The target is a carboxypeptidase regulatory-like domain-containing protein from Planctomycetaceae.

Target sequence: MGTVSGVLKIDNKEFSSGEIHLTSVDQGAGASANLTAGGAFQIDGKLPVGDYKVYITKPSLGDVPPSEDGNPELRQPLKDVAKKYQSEATTDKVVTVSEGANTLDVELTP

Starting minibinder: SAIEEIRKYAEENGFSFDYRYTEGPKTTILEMRIRKSKDSNSSRFFIIEVDNLVDVEAKLEEELRKKFEEIKEVIKDLLQ

All structures and changes in binding described here come from computation, not from measurement.

The first variant changed the binder's R to L at position 33, R to G at 35, F to Y at 45 and K to Y at 67. On the target, the arginines had made a hydrogen bond to S32 and a salt bridge with E19, the phenylalanine had covered T23 and A29 to A31, and the lysine had bonded to the Q27 and G28 backbone. It was a far poorer predicted binder. No reliable complex emerged, so the blame could not be placed on any one edit.

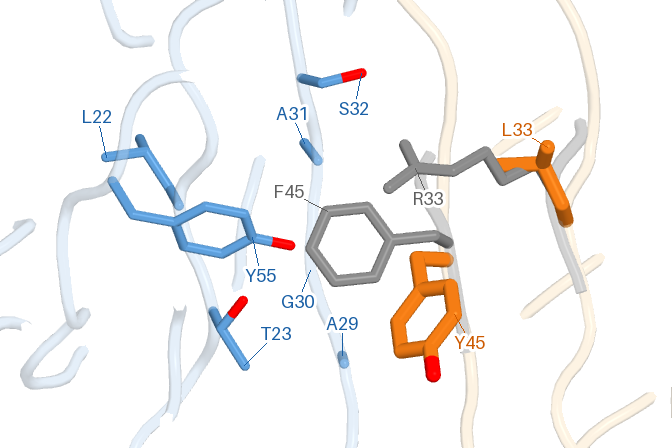
F to Y at position 45 and R to L at 33 near target T23, G30 and S32, with old side chains gray, new ones orange and target residues blue. Only one of the repeated predictions is pictured each time, with dashes for its possible hydrogen bonds; the discussion ignores those that don't recur across predictions.

Again from the start came R to T at position 35, S to H at 42, F to Y at 46 and D to Y at 77. The old residues had touched, respectively, target E19, the patch around A33 and D44, A29, and K46. These edits were predicted to diminish binding sharply. The binder could not be placed with confidence; histidine may have been too bulky for the serine's niche.

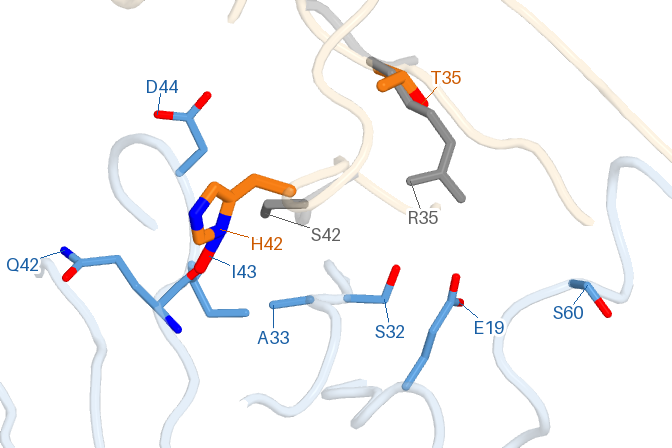
S to H at position 42 and R to T at 35, with target E19, A33 and D44.

A single edit, N to Q at position 41, lengthened a loop residue hydrogen-bonded to target N34. Predicted binding hardly moved. Glutamine kept those bonds and added packing against N34, while the binder's R33, R35 and S40 lost polar links to target S32, E19 and D44. Gains and losses may have offset each other, and the edit was not kept.

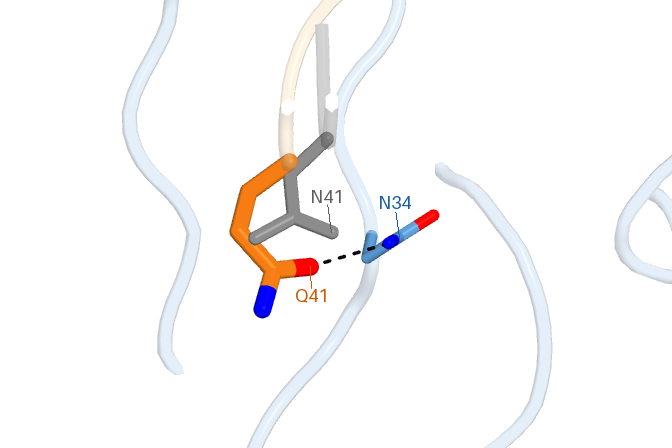
N to Q at position 41 beside target N34.

R to Y at position 35 replaced the salt-bridge partner of target E19. The result was a poorer predicted binder than the start. Tyrosine found no lasting partner, and other binder residues lost contacts with target D44 and L47. A flexible, positive side chain probably suited this acidic spot better than a neutral ring.

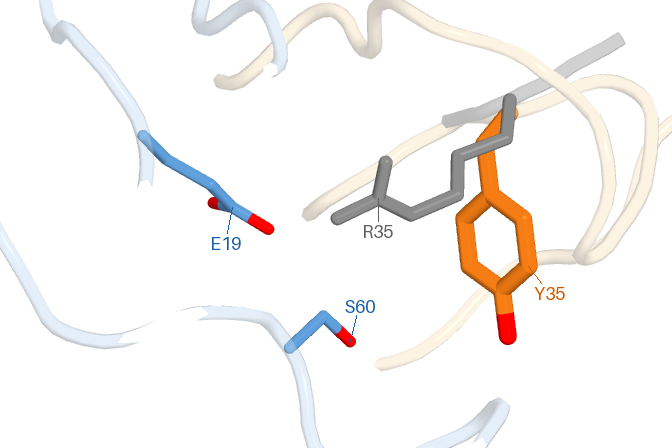
R to Y at position 35, with target E19 and S60.

R to Y at position 35 was then combined with N to R at 41, K to Y at 67 and L to Q at 78, replacing residues that had met target E19, N34, Q27 and G28, and D44. Predicted binding fell steeply. The variant had no trustworthy docking arrangement, which left unexplained what the other edits added to the tyrosine's cost.

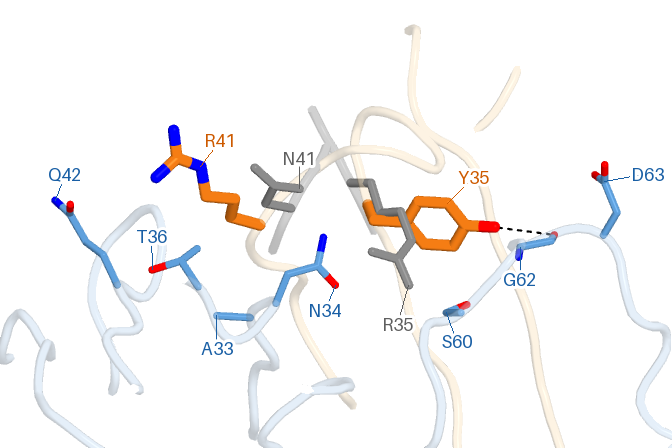
N to R at position 41 and R to Y at 35, near target N34, S60 and G62.

F to I at position 45 altered the binder's third strand, where phenylalanine had rested on target T23, A29, G30 and A31 and paired backbones with G30. This was predicted to boost binding, and the variant became the running best. Isoleucine kept all but the A29 contact. The binder's I47 gained packing on target T23 and G28, and its E49 on V25, although some contacts with target S32 and D44 went. The smaller, beta-branched side chain plausibly let the strand settle closer to this glycine- and alanine-rich surface.

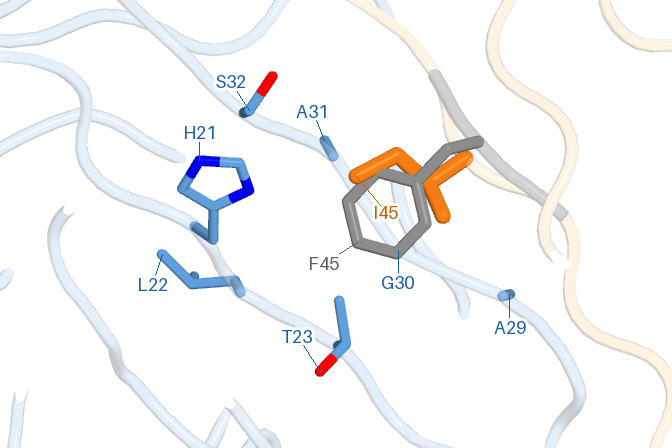
F to I at position 45 against target T23 and A29 to A31.

With I45 carried forward, the next variant had N to G at position 41, R to D at 44, F to M at 46 and E to G at 49. In that order, the originals had bonded to target N34, bonded to the D44 and K46 backbone, grazed G28 and leaned on V25. It was a much poorer predicted binder, with no dependable pose. Placing aspartate near target D44 may have caused repulsion, and the glycines may have loosened the backbone.

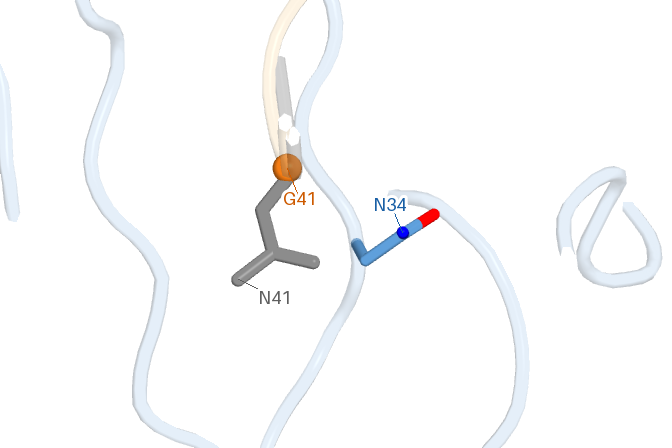
N to G at position 41 next to target N34.

Another variant made R to Y at position 35, S to Y at 43, K to F at 67 and L to E at 78. In the running best, the arginine bonded to target S60, the serine and lysine bonded to the backbone of S32 and G28, and the leucine lay against D44. The set was predicted to diminish binding greatly. No convincing complex formed, so crowding by the rings and repulsion from target D44 remained guesses.

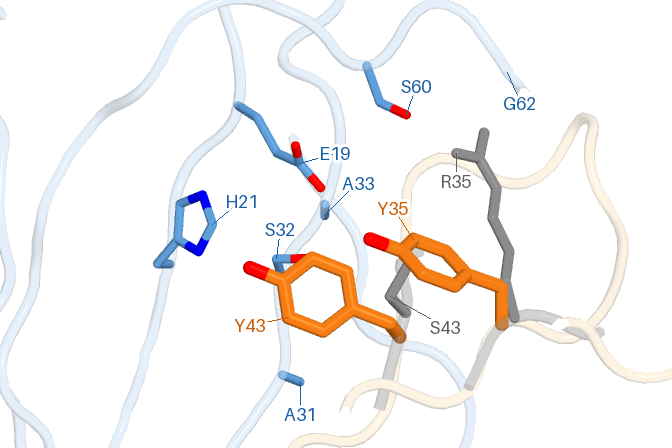
S to Y at position 43 and R to Y at 35, laid onto the earlier design's pose near target E19, H21 and S32.

Next came R to N at position 20, R to A at 35, K to Y at 38 and S to E at 43. The arginines had brushed target Y55 and bonded to S60, the lysine had no regular partner, and the serine had paired with target S32. Predicted binding was far weaker. The new residues at 20, 35 and 38 held nothing steadily, and the binder shifted, losing its backbone bond to target N34. Its E43 still paired with S32 but sat near target E19, suggesting a charge clash worsened by removing the arginine at 35.

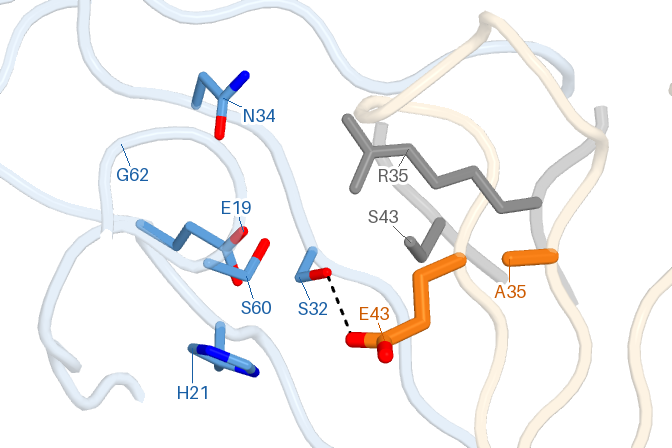
S to E at position 43 and R to A at 35, with target E19, S32 and S60.

R to Q at position 35, N to E at 41, I to L at 47 and K to E at 67 replaced residues touching target S60, N34, the T23, V25 and G28 patch, and the G28 backbone. This gave a far poorer predicted binder. Backbone pairing survived at 41 and 47, but the binder's Q35 let go of the target and its E67 only skimmed G28. Glutamate cannot donate lysine's hydrogen bond, which may have contributed.

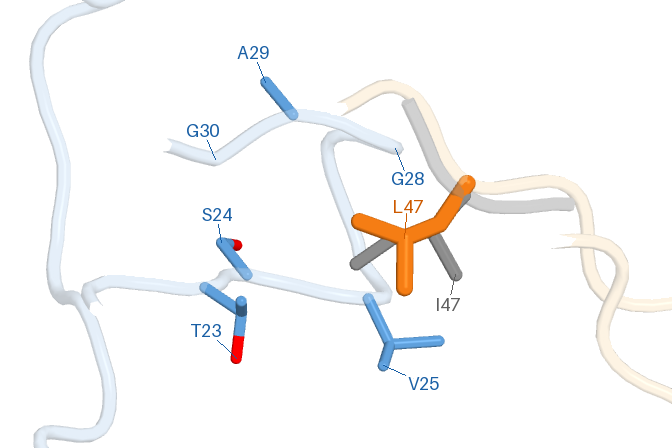
I to L at position 47 among target T23, V25, G28 and A29.

K to S at position 38 changed a loop residue with no persistent target contact. Binding was predicted to stay about level, and the running best stood. Serine found no partner either, so the position probably mattered little.

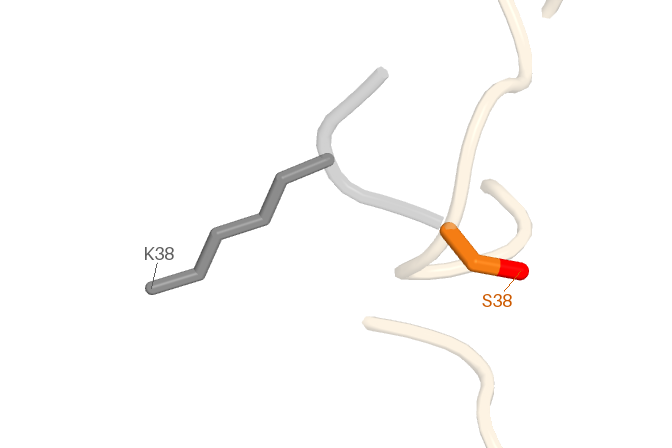
K to S at position 38, with the old binder laid onto the new pose and no target residue near enough to draw.

The following variant carried R to E at position 44, I to T at 45, I to F at 47 and L to Y at 78. The arginine had bonded to the backbone of target D44 and K46, the isoleucines had covered the surface around T23, and the leucine had touched D44. A large drop in binding was predicted. The binder's F47 and Y78 made contacts of their own, but its E44 merely rested on target G45, and its T45 had hydrogen bonds without packing. Losing both arginine's donor groups and isoleucine's nonpolar surface likely outweighed the gains.

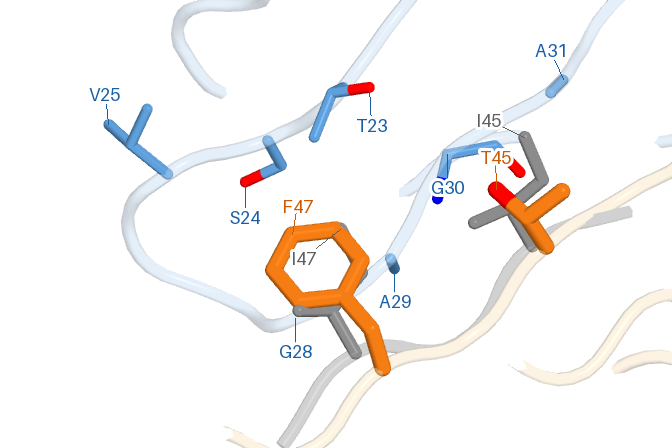
I to F at position 47 and I to T at 45, over target T23, V25 and G28 to A31.

E to L at position 31, R to Q at 35, I to L at 45 and E to F at 70 were tried together. The glutamates had only grazed the target, at Y55 and at G28 and A29, while the arginine had bonded to S60 and the isoleucine had covered T23, G30 and A31. The variant was a much poorer predicted binder. Its F70 reached target A29 and P48, but its L31 and Q35 had no stable partners and its L45 missed T23. Removing the arginine was a plausible cause, though not isolated here.

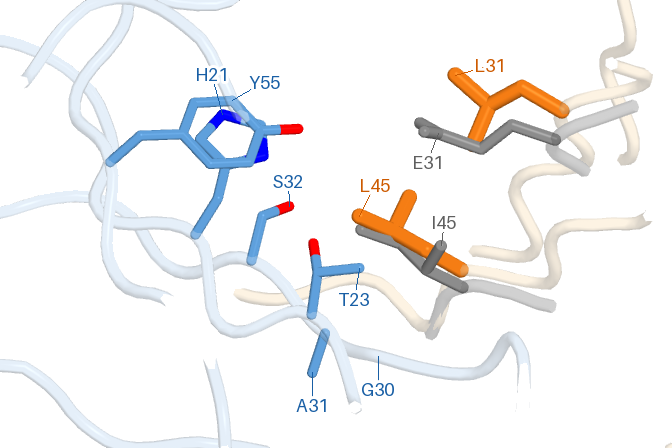
I to L at position 45 and E to L at 31, with target T23, A31 and Y55.

A to I at position 2 enlarged a first-helix residue that had no steady hold on the target. Predicted binding was essentially unchanged, and the edit was dropped. Isoleucine made no contact either, presumably being too far away.

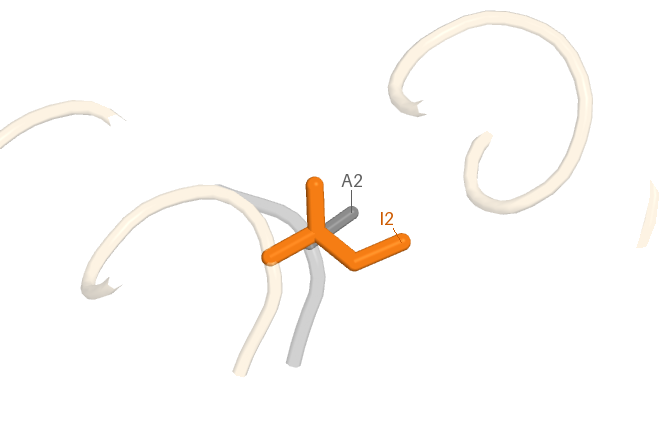
A to I at position 2, with no target residue within drawing range.

I to L at position 47 then appeared alone, where isoleucine had lain across target T23, V25 and G28. It was neither a clearly better nor a poorer predicted binder, so isoleucine stayed. Leucine kept the backbone bond to target G28 and sat against G28 and A29. This tolerance suggested that the earlier loss involving this edit owed more to its companions.

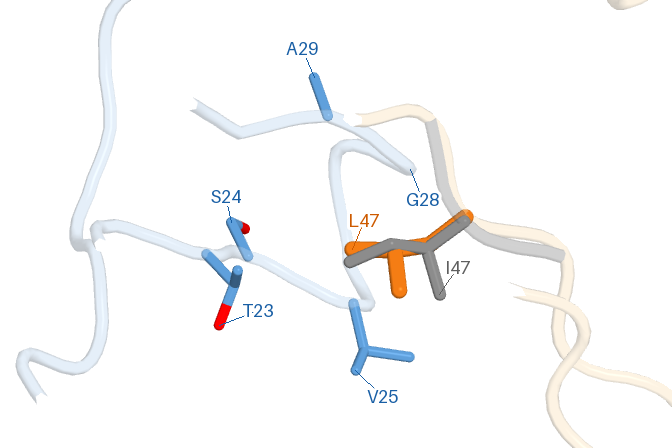
I to L at position 47 beside target V25, G28 and A29.

Then came E to R at position 31, S to T at 42, R to Q at 44 and E to V at 70. The glutamates had lightly touched target Y55, G28 and A29; the serine had bonded to the target backbone at S32 and D44, and the arginine at D44 and K46. These edits were predicted to diminish binding. The binder's R31 gained a salt bridge with target E88, but its T42 lost the serine's bonds to backbone, its Q44 no longer reached K46, and its V70 sat idle. A weaker grip around target D44 may have outweighed the new bridge.

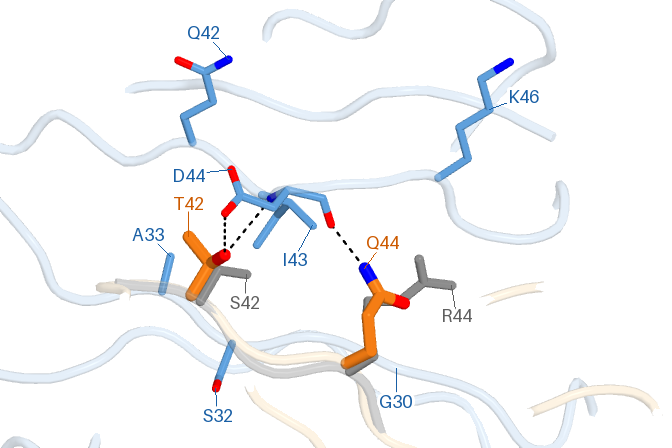
S to T at position 42 and R to Q at 44, near target S32, D44 and K46.

Another set was R to Y at position 20, K to R at 38, S to A at 42 and E to K at 49. The arginine had skimmed target Y55, the lysine had been unengaged, the serine had bonded to the backbone of target S32 and D44, and the glutamate had touched V25. This was a better predicted binder and became the running best. Its Y20 lay against target G70, N71 and P72, its A42 nestled against A33 and D44, its K49 kept V25, and its R38 stayed free. The binder's D18 also reached target P66, and its R33 bonded to H21 and Y55. Aromatic rings pack well on proline, so a wider interface was a plausible reason, but no edit was tested alone.

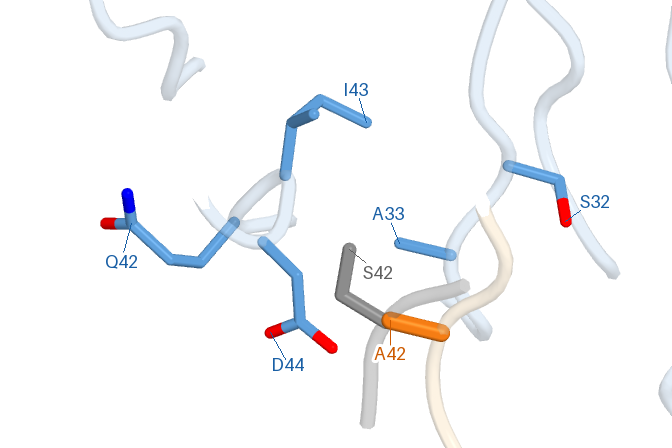
S to A at position 42, with target S32, A33 and D44.

On that background came Y to W at position 20, R to M at 35, I to R at 45 and L to Y at 78. The old residues had contacted, respectively, target G70 to P72, E19 through a restored salt bridge, G30 and A31, and D44. Predicted binding diminished severely, and no credible pose was found. Forcing a long, charged side chain onto the small target residues G30 and A31 may have hurt, as may losing the charge at 35.

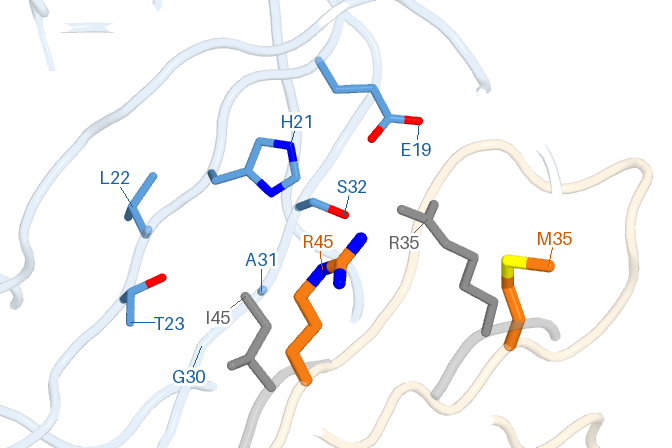
I to R at position 45 and R to M at 35, near target E19, G30 and A31.

S to A at position 40 removed a hydroxyl from a loop residue resting on target G62. The prediction showed no real change in binding, and serine was retained. Alanine just brushed target S60, and the binder's D18 slipped off P66, suggesting that these peripheral contacts counted for little.

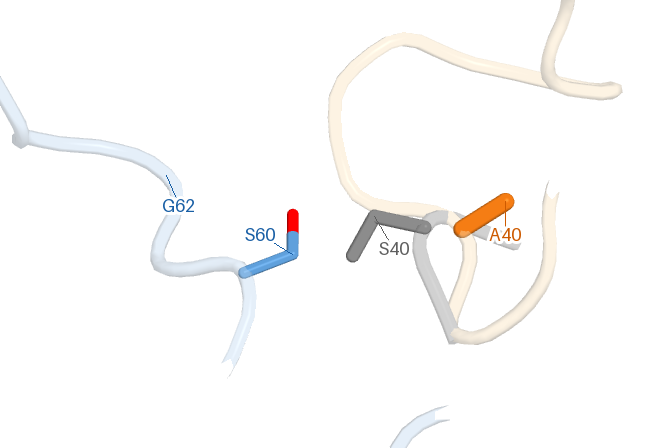
S to A at position 40, with target S60 and G62.

The best design overall combined F to I at position 45 with R to Y at 20, K to R at 38, S to A at 42 and E to K at 49. It was a far better predicted binder than the start, with a confidently modelled interface.

Final sequence: SAIEEIRKYAEENGFSFDYYYTEGPKTTILEMRIRKSRDSNASRIFIIKVDNLVDVEAKLEEELRKKFEEIKEVIKDLLQ

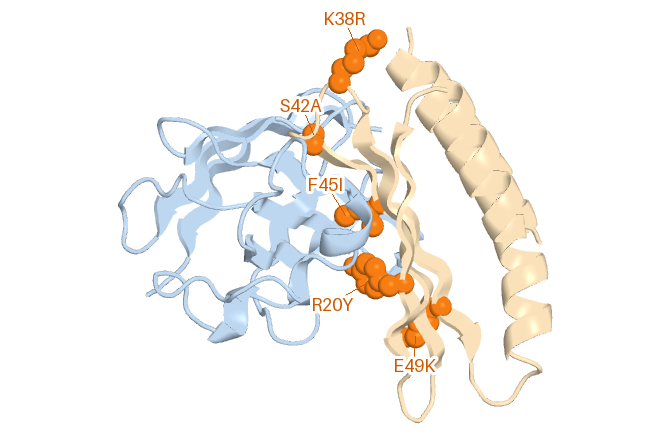
The whole final complex, with the target pale blue, the binder pale orange and side chains that differ from the start as orange spheres.

For this target, the predictions favored a binder that pairs its backbone at positions 41, 43, 45 and 47 with target N34, S32, G30 and G28. Along that strand they favored moderately sized nonpolar side chains: isoleucine over phenylalanine at 45, and either isoleucine or leucine at 47. A small residue at 42 and arginine at 44, bonding to the backbone of target D44 and K46, also seemed preferred, although that evidence came from combined edits.

Around the strand, the predictions favored arginine at 35, near target E19 and S60; every variant that replaced it fared worse. The best model also had tyrosine at 20 against target G70 to P72, arginine at 33 bonding to H21 and Y55, lysine at 67 on the G28 backbone and leucine at 78 against D44, none tested singly. Binder positions 2, 38, 40 and 41 tolerated the single edits tried. The predictions argued against combinations that put acidic residues near target E19 or D44, bulky ones at binder positions 42 or 43, or polar or charged ones at 45.